Fitting a helical minibinder to a DOMON domain-containing protein

An exposed stretch of β-strands is an awkward surface to bind. Greasy side chains sit among polar ones, and a partner has to cover the former without stranding the latter away from water. That is the problem posed by this site on a DOMON domain-containing protein from Caenorhabditis angaria, where strands lie near a hydrophobic helix. All structures and outcomes here are computed, so each verdict on binding is a prediction drawn from a modeled interface, with no measurement behind it.

Target sequence: MLAKLFILLISINSAFSATCSFSRSNIVASWKYTNNAIQISFTNRNIQNNQWTAIAFGQSMQNLSVIIFQVMNNQVTVRTGVTTGYGPPTLDSSLKASPQYVNLSGTTLNAVVNVPMSFNGMQLSSCQTWNFVESGPIQNGAIGHHTSSPFSVNNVCPTQCR

Starting binder: NLQVFIDAQKRHQQILKEHSDIFTPELAEAYTALLDTMMLGAAVDMQEAEEELDEEEAEERAEEISEEFEKSAEDFYKSMVQWAKRQKAAQQ

This is the structural model for those sequences.
Amino acid sequence: MLAKLFILLISINSAFSATCSFSRSNIVASWKYTNNAIQISFTNRNIQNNQWTAIAFGQSMQNLSVIIFQVMNNQVTVRTGVTTGYGPPTLDSSLKASPQYVNLSGTTLNAVVNVPMSFNGMQLSSCQTWNFVESGPIQNGAIGHHTSSPFSVNNVCPTQCR
Amino acid sequence: NLQVFIDAQKRHQQILKEHSDIFTPELAEAYTALLDTMMLGAAVDMQEAEEELDEEEAEERAEEISEEFEKSAEDFYKSMVQWAKRQKAAQQ
């Protein structure tokens, strides 16, 4: 127990490990490779009703694969899809990631999602840029443009995260 | 404030043990990883407070962070059991 918490804190400061976690502003995430999938633990500590928050994979708005958490009626809906330009994402008709836990408590969203190694054409078995969107509005039930720049983490190689 | 993380891990493991019939090893691993992620967030916030505030202000902020974490962890413990029960029921 105590050694596990100490190792976690040291891992924040380690420069020789692969990038397996991210914490900035209201976003905290960690990920690991398990059972031929990527298990992502995701927390947003300030998400409001009628907002969305997201994880996106890729370097260009013309080719991002996205996991979106929509908060509507104080309930979370998980969506997946792609962006192919400067418009709203094209959402999948059925979910292509597997939520293992999703909960909104107050303004804190906590989730665990399993993502396949090939996710909407994005090869997560390779190193990719990961992007975190803190929030954007939901307008008329649709995903609106995010209000601040996403946080980007370059060269995330999730198969190195055990 | 380290005690709050130790207590959270102990309570989490006790709940996994008490409900071992509904937590597969895979679910238990996933939920432990999520608690660790919540702890990471609290720890980073405490570190930032130590870097930006004087000693007394940083201690006060760390207490606030500990209280927020405890509330989030307690909500997580309640909901994770309900999530695991729903998943087991859906296996029919």
């Amino acid at each position: 127990m105590l050694a596990k918490l100490f190792i976690l804190l040291i891992s924040i400061n380690s420069a020789f490990s692969a990038t397996c976690s991210f914490s900035r502003s209201n976003i905290v995430a960690s990920w690991k490779y398990t059972n031929n999938a990527i298990q992502i633990s995701f927390t947003n500590r300030n998400i409001q009703n009628n907002q969305w928050t997201a994880i996106a994979f890729g370097q260009s708005m013309q080719n991002l694969s996205v996991i979106i958490f929509q908060v509507m009626n104080n309930q979370v809906t998980v969506r997946t899809g792609v962006t192919t330009g400067y418009g709203p994402p094209t959402l999948d008709s059925s979910l292509k990631a597997s939520p293992q836990y999703v909960n909104l408590s107050g303004t804190t969203l906590n989730a665990v999602v399993n993502v396949p190694m090939s996710f909407n054409g994005m090869q997560l078995s390779s190193c990719q840029t990961w992007n975190f969107v803190e929030s954007g509005p939901i307008q008329n039930g649709a995903i609106g443009h995010h209000t601040s720049s996403p946080f980007s983490v370059n060269n995330v190689c999730p198969t190195q995260c055990r | 404030n380290l005690q709050v993380f130790i207590d959270a891990q102990k309570r989490h493991q006790q709940i996994l043990k008490e409900h071992s019939d509904i937590f597969t090893p895979e679910l238990a691993e996933a939920y432990t990883a999520l608690l660790d992620t919540m702890m990471l967030g609290a720890a980073v916030d405490m570190q930032e407070a130590e870097e930006e505030l004087d000693e007394e202000e940083a201690e006060e902020r760390a207490e606030e962070i500990s209280e927020e974490f405890e509330k989030s962890a307690e909500d997580f413990y309640k909901s994770m059991v309900q999530w695991a029960k729903r998943q087991k029921a859906a296996q029919q």

The binder has 92 residues in three helices. Each trial mutates the baseline, meaning the best design so far, and is compared with it.

1. Q: What comes of Lys17→Glu + Asp36→Gln? Neither binder residue, in helices 1 and 2 respectively, has a steady hold on the target. A: Predicted affinity is higher, and both mutations enter the baseline. Glu17 stays out of contact, but Gln36 packs against the target's Phe16, as binder Thr37 and Leu40 now do too. A longer, neutral side chain probably suits an aromatic neighbor better than a carboxylate, though Glu17 may also contribute.

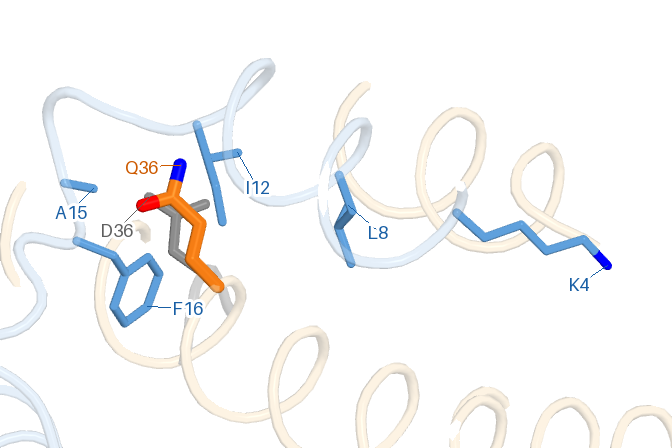
Asp36→Gln near Leu8, Ile12 and Phe16, with the old side chain in gray, the new one in orange and target residues in blue. Only one of the repeated predictions is pictured each time, with dashes for its possible hydrogen bonds; the text follows the consensus of the predictions, so the two can differ.

2. Q: How does Gln9→Leu + Leu34→Met fare? Gln9, in helix 1, makes no lasting contact, while Leu34, in helix 2, rests on the target's Ser41, Tyr101, Asn110, Ala111 and Val112. A: The pair is predicted to be advantageous and is carried forward. Met34 keeps those partners except Ser41, and the new leucine has none yet. In helix 3, Ser79 and Met80 gain packing on target Tyr101. Flexible methionine may let the helices settle around that ring, but neither mutation is tested alone.

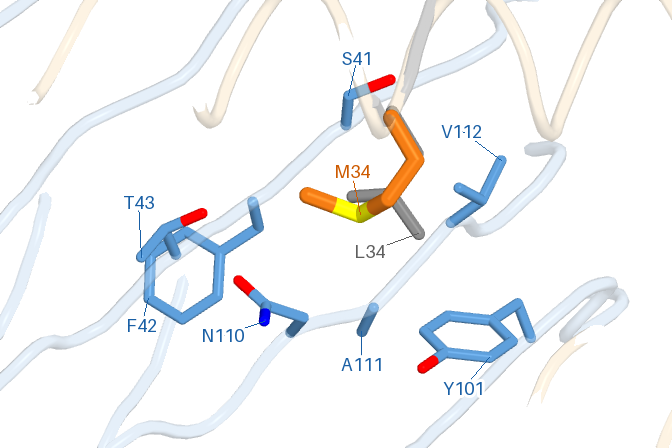
Leu34→Met among target residues Ser41, Tyr101, Asn110, Ala111 and Val112.

3. Q: What happens with Glu29→His + Thr37→His, both in helix 2? Glu29 forms a salt bridge with target Lys32. Thr37 lies on the target's Val28, Ala29 and Ser41 and hydrogen-bonds to Ser30. A: Predicted affinity is much lower, so the baseline stands. His29 loses the bridge and only grazes Gln39. His37 keeps threonine's partners and adds a hydrogen bond to Thr43, but binder residues 34, 38 and 40 each lose some packing. The ring may prop the helix away from the strands, with the lost charge pair a possible further cost.

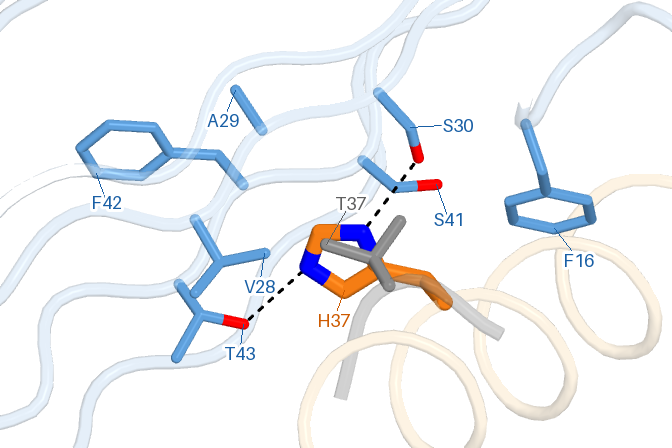
Thr37→His beside target residues Val28, Ala29, Ser30, Ser41 and Thr43.

4. Q: And Thr37→Lys by itself? Here the threonine, seated on target Val28, Ala29, Ser30 and Ser41, is the only residue changed. A: This is predicted to be severely damaging and is dropped. The model cannot place the binder reliably, so there are no new contacts to read. Taken with the histidine result, it suggests a tight spot that suits a small, neutral side chain.

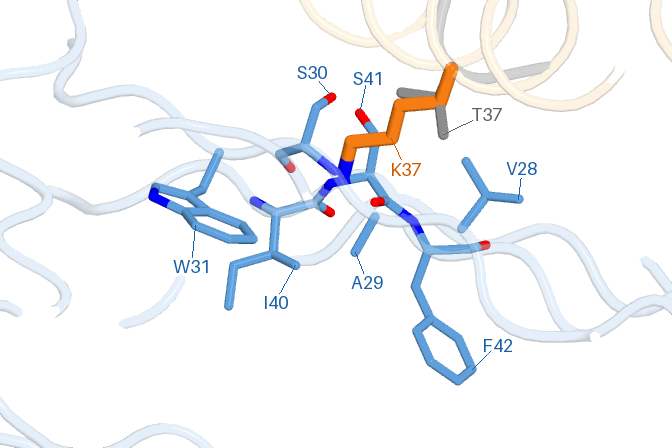
Thr37→Lys laid onto the earlier design's pose, near target Val28, Ala29, Ser30 and Ser41.

5. Q: What about Asp45→Lys + Phe76→Leu? The binder's Asp45, in helix 2, pairs with the target's Arg45, and Phe76, in helix 3, packs on Tyr101. A: The changes are predicted to be tolerated, with no real gain, and are not kept. Leu76 still touches Tyr101. Lys45 lies against the like-charged Arg45, and the bridge from binder Glu29 to Lys32 also disappears, while Ala33 and Thr37 gain hydrogen bonds to target Ser41. Either these salt bridges are worth little or the new contacts compensate.

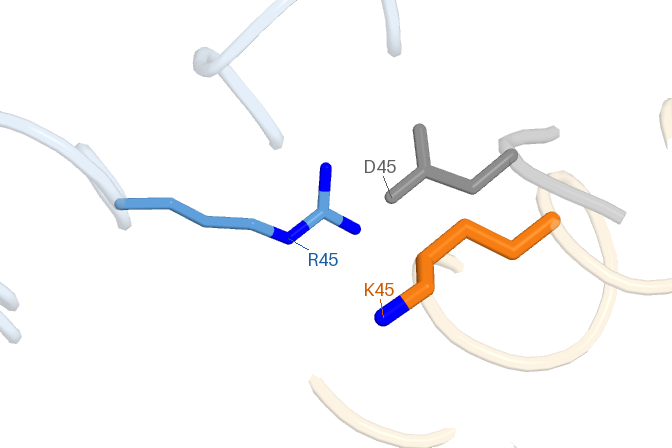
Asp45→Lys next to the target's Arg45.

6. Q: Where does Gly41→Ile + Asp75→Asn lead? Gly41, in helix 2, hydrogen-bonds through its backbone to target Arg45, and Asp75, in helix 3, hydrogen-bonds to Ser105. A: Predicted affinity falls sharply, and the baseline is unchanged. No trustworthy pose emerges. Glycine lets a helix approach very closely, so a branched side chain could obstruct docking, although a cost from Asn75 cannot be excluded.

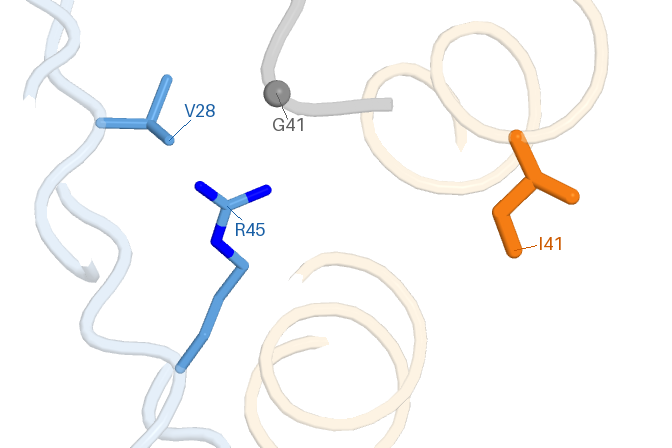
Gly41→Ile overlaid on the earlier design's pose, with target Val28 and Arg45.

7. Q: What does Tyr31→Val do? This helix 2 tyrosine packs on target Tyr101 and hydrogen-bonds to the backbone of Gln100. A: Predicted affinity rises, and Val31 joins the baseline. Valine keeps the Tyr101 contact without the hydrogen bond. Binder Ala30 now meets Val112, and binder Leu9 reaches the target helix at Leu5 and Leu9, while the hydrogen bonds from Gly41 and Asp75 lapse. The smaller side chain plausibly lets the binder trade polar contacts for better hydrophobic packing.

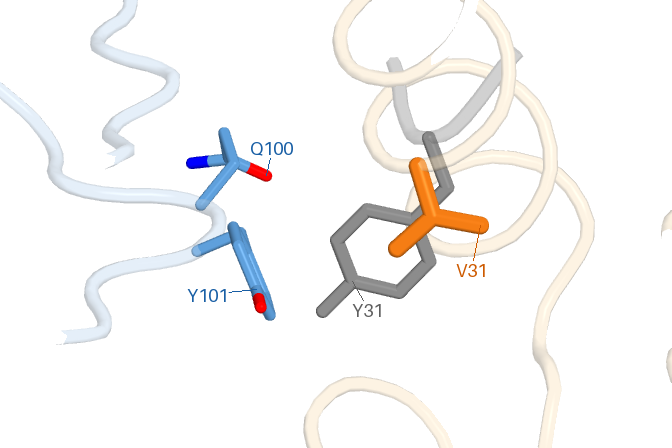
Tyr31→Val beside target Gln100 and Tyr101.

8. Q: How does the design respond to Thr32→Ile + Trp83→Met? Thr32, in helix 2, brushes target Leu8. Trp83, in helix 3, covers Gln100, Tyr101 and Val102 and hydrogen-bonds to the Gln100 backbone. A: The combination is predicted to be strongly damaging and is discarded. Ile32 finds no steady partner. Met83 retains Gln100 and Tyr101 but loses Val102 and the hydrogen bond, and binder Ser79 stops hydrogen-bonding to Tyr101. Losing the indole, both a broad surface and a donor, is the likelier cause.

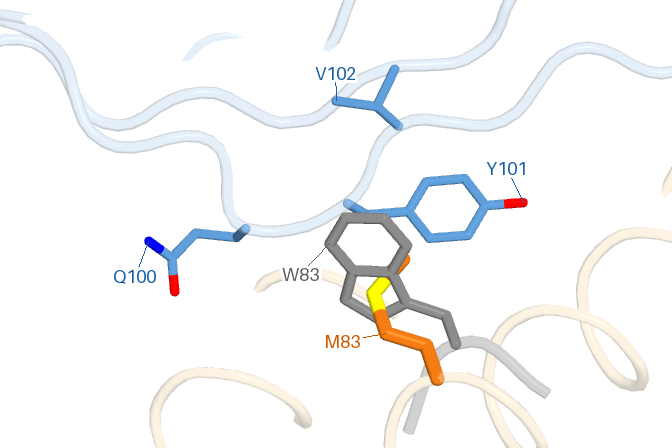
Trp83→Met against target Gln100, Tyr101 and Val102.

9. Q: What follows from Ala33→Gln? This helix 2 alanine only skims the target's Gln39 and Ser41. A: Predicted affinity is essentially unchanged, so alanine stays. Gln33 hydrogen-bonds to Ser30 and Gln39, including their backbones, and packs on Lys32 and Ser41, but binder Leu9 lets go of target Leu5 and Leu9. New hydrogen bonds replace bonds to water, so their net value may be small.

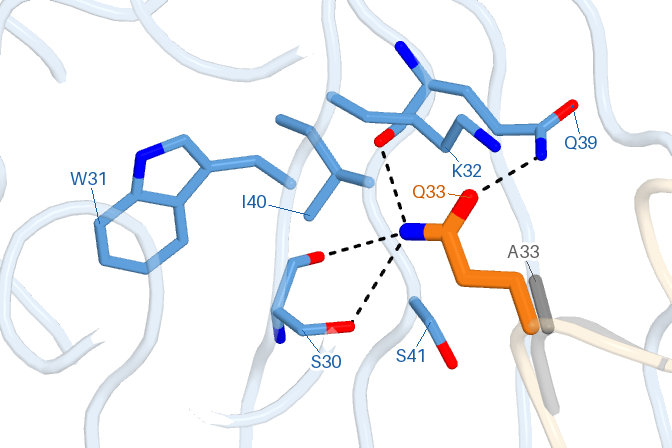
Ala33→Gln among target Ser30, Lys32, Gln39 and Ser41.

10. Q: What is the effect of Ile6→Val + Glu29→Asp? Ile6, in helix 1, touches target Leu9, and Glu29 packs and pairs with Lys32. A: Both together are predicted to be tolerated, without displacing the baseline. The pose shifts, and binder positions 6 and 9 lose their hold on the target helix. Asp29 keeps the salt bridge and adds a hydrogen bond to Gln39, which may offset that loss.

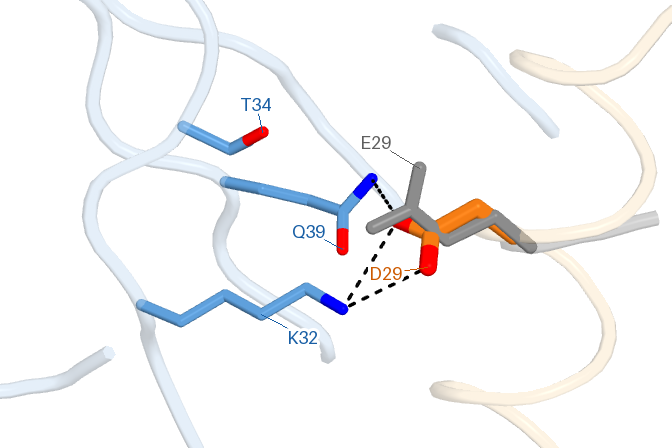
Glu29→Asp with target Lys32, Thr34 and Gln39.

11. Q: How about Met34→Ile + Met39→Arg, both in helix 2? Met34 sits on target Tyr101, Asn110, Ala111 and Val112, and Met39 on Ile12. A: Predicted affinity is lower, and both methionines remain. Ile34 misses Ala111, Arg39 has no steady contact, and binder Leu9 leaves the target helix. Branching close to the backbone may fit poorly at 34, and a charge is an unlikely partner for Ile12, but the two effects cannot be separated.

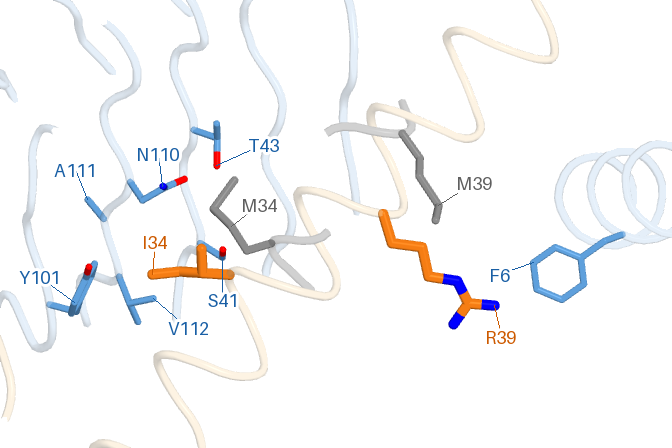
Met34→Ile + Met39→Arg, with target residues including Tyr101, Asn110, Ala111 and Val112.

12. Q: What results from Gln36→Leu + Met80→Glu? In this baseline, Gln36 only grazes target Leu8 and Ser11, and Met80, in helix 3, lightly touches Tyr101. A: The pair is predicted to be very damaging and is set aside. The complex has no dependable pose, and such faint original contacts explain little. Glu80 may put a charge into the nonpolar packing around Tyr101 or unsettle the binder's own fold.

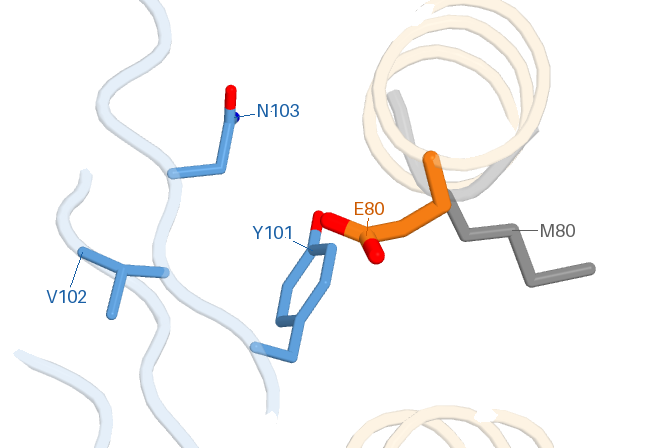
Met80→Glu superimposed on the earlier design's pose, near target Tyr101, Val102 and Asn103.

13. Q: How does Gln36→Asn + Gly41→Asp turn out? Gln36 is just within reach of target Leu8 and Ser11, and Gly41 of Ser23, Val28 and Arg45. A: Predicted affinity drops steeply, and neither mutation is kept. Asp41 forms a salt bridge with Arg45, but the binder shifts, Asn36 has no steady contact, and binder Leu9 loses the target helix. As with isoleucine, a side chain at 41 may be in the way, though both replacements come with a second mutation.

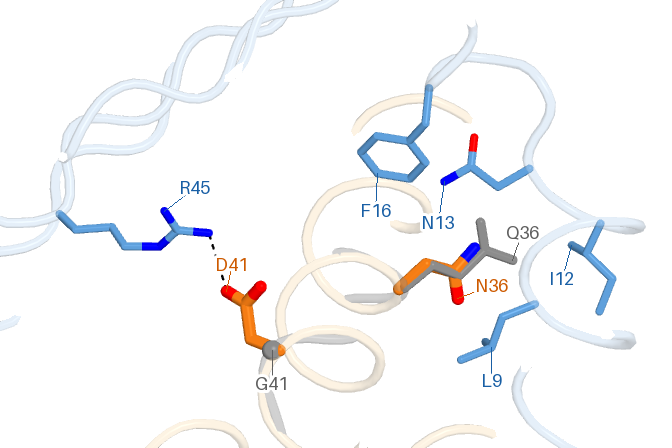
Gly41→Asp + Gln36→Asn, with the old binder laid onto the new pose near target Ile12, Phe16 and Arg45.

14. Q: What does Ile6→Leu + Leu40→Trp bring? Ile6 contacts target Leu9, while Leu40, in helix 2, packs on Phe16 and Val28. A: The outcome is predicted to be neutral, and the baseline holds. Trp40 keeps both partners and spreads onto Ser21, Phe22 and Ser23, so there is room for bulk here. Leu6 loses contact, however, and binder Leu9 slips off target Leu5 and Leu9, perhaps canceling any gain.

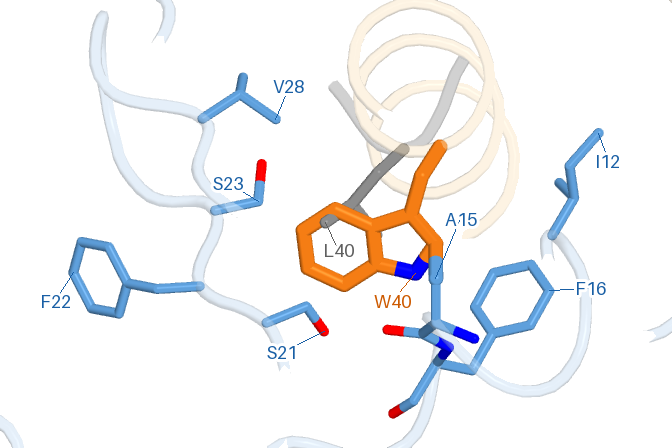
Leu40→Trp among target Phe16, Ser21, Phe22, Ser23 and Val28.

15. Q: What happens with Asp75→His + Ser79→Tyr, both in helix 3? Asp75 brushes target Ser105, and Ser79 hydrogen-bonds to Tyr101 and Asn103. A: Predicted affinity is far lower, so the pair is rejected. His75 remains marginal. Tyr79 packs on Tyr101 and Asn103 and bonds to the Val102 backbone, but serine's hydrogen bonds are gone. The pose moves, and binder Leu9 and Met39 lose packing on the target helix. The large ring probably pushes the binder out of position, though His75 may share the blame.

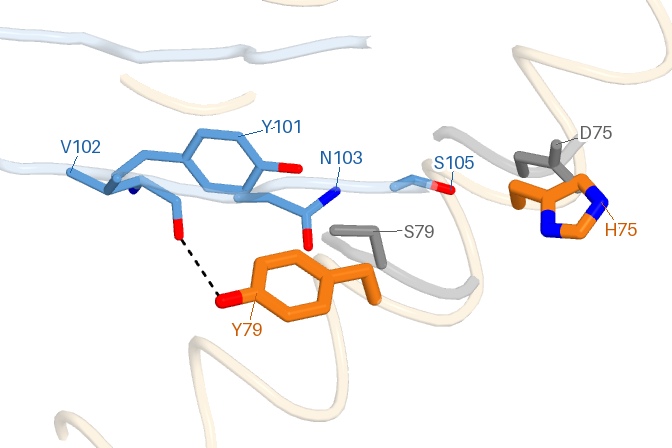
Ser79→Tyr + Asp75→His beside target Tyr101, Val102, Asn103 and Ser105.

The best design overall comes from trial 7 and carries Gln9→Leu + Lys17→Glu + Tyr31→Val + Leu34→Met + Asp36→Gln. Its modeled interface is confident, and its predicted affinity is much higher than that of the start.

Final binder: NLQVFIDALKRHQQILEEHSDIFTPELAEAVTAMLQTMMLGAAVDMQEAEEELDEEEAEERAEEISEEFEKSAEDFYKSMVQWAKRQKAAQQ

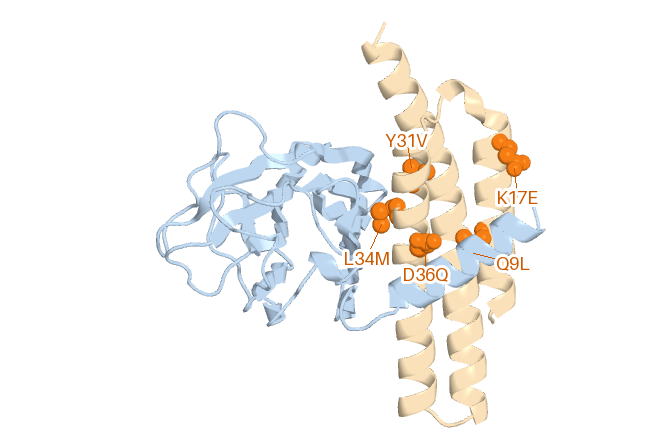
The final complex, with the target in pale blue, the binder in pale orange and side chains that differ from the start as orange spheres.

The predictions favor a binder that surrounds the target's Tyr101 with nonpolar side chains: a compact valine at 31, methionine at 34 reaching to Ala111 and Val112, and phenylalanine or leucine at 76. Designs that fare well also keep Trp83 over target residues 100 to 102 and a small hydrogen-bonding Ser79. Against the strands around target Val28 and Ser30, they keep a small, neutral Thr37 and a glycine at 41.

On the target's helix, the best model places hydrophobic residues at binder positions 6, 9, 39 and 40, with room for a larger ring at 40. Binder Glu29 and Asp45 complement target Lys32 and Arg45, but these salt bridges appear negotiable. The clearest thing to avoid is a long, charged side chain at 37. On the evidence of paired mutations, the predictions also disfavor bulk at 37, 41 or 79, charge at 39 or 80, and giving up Trp83.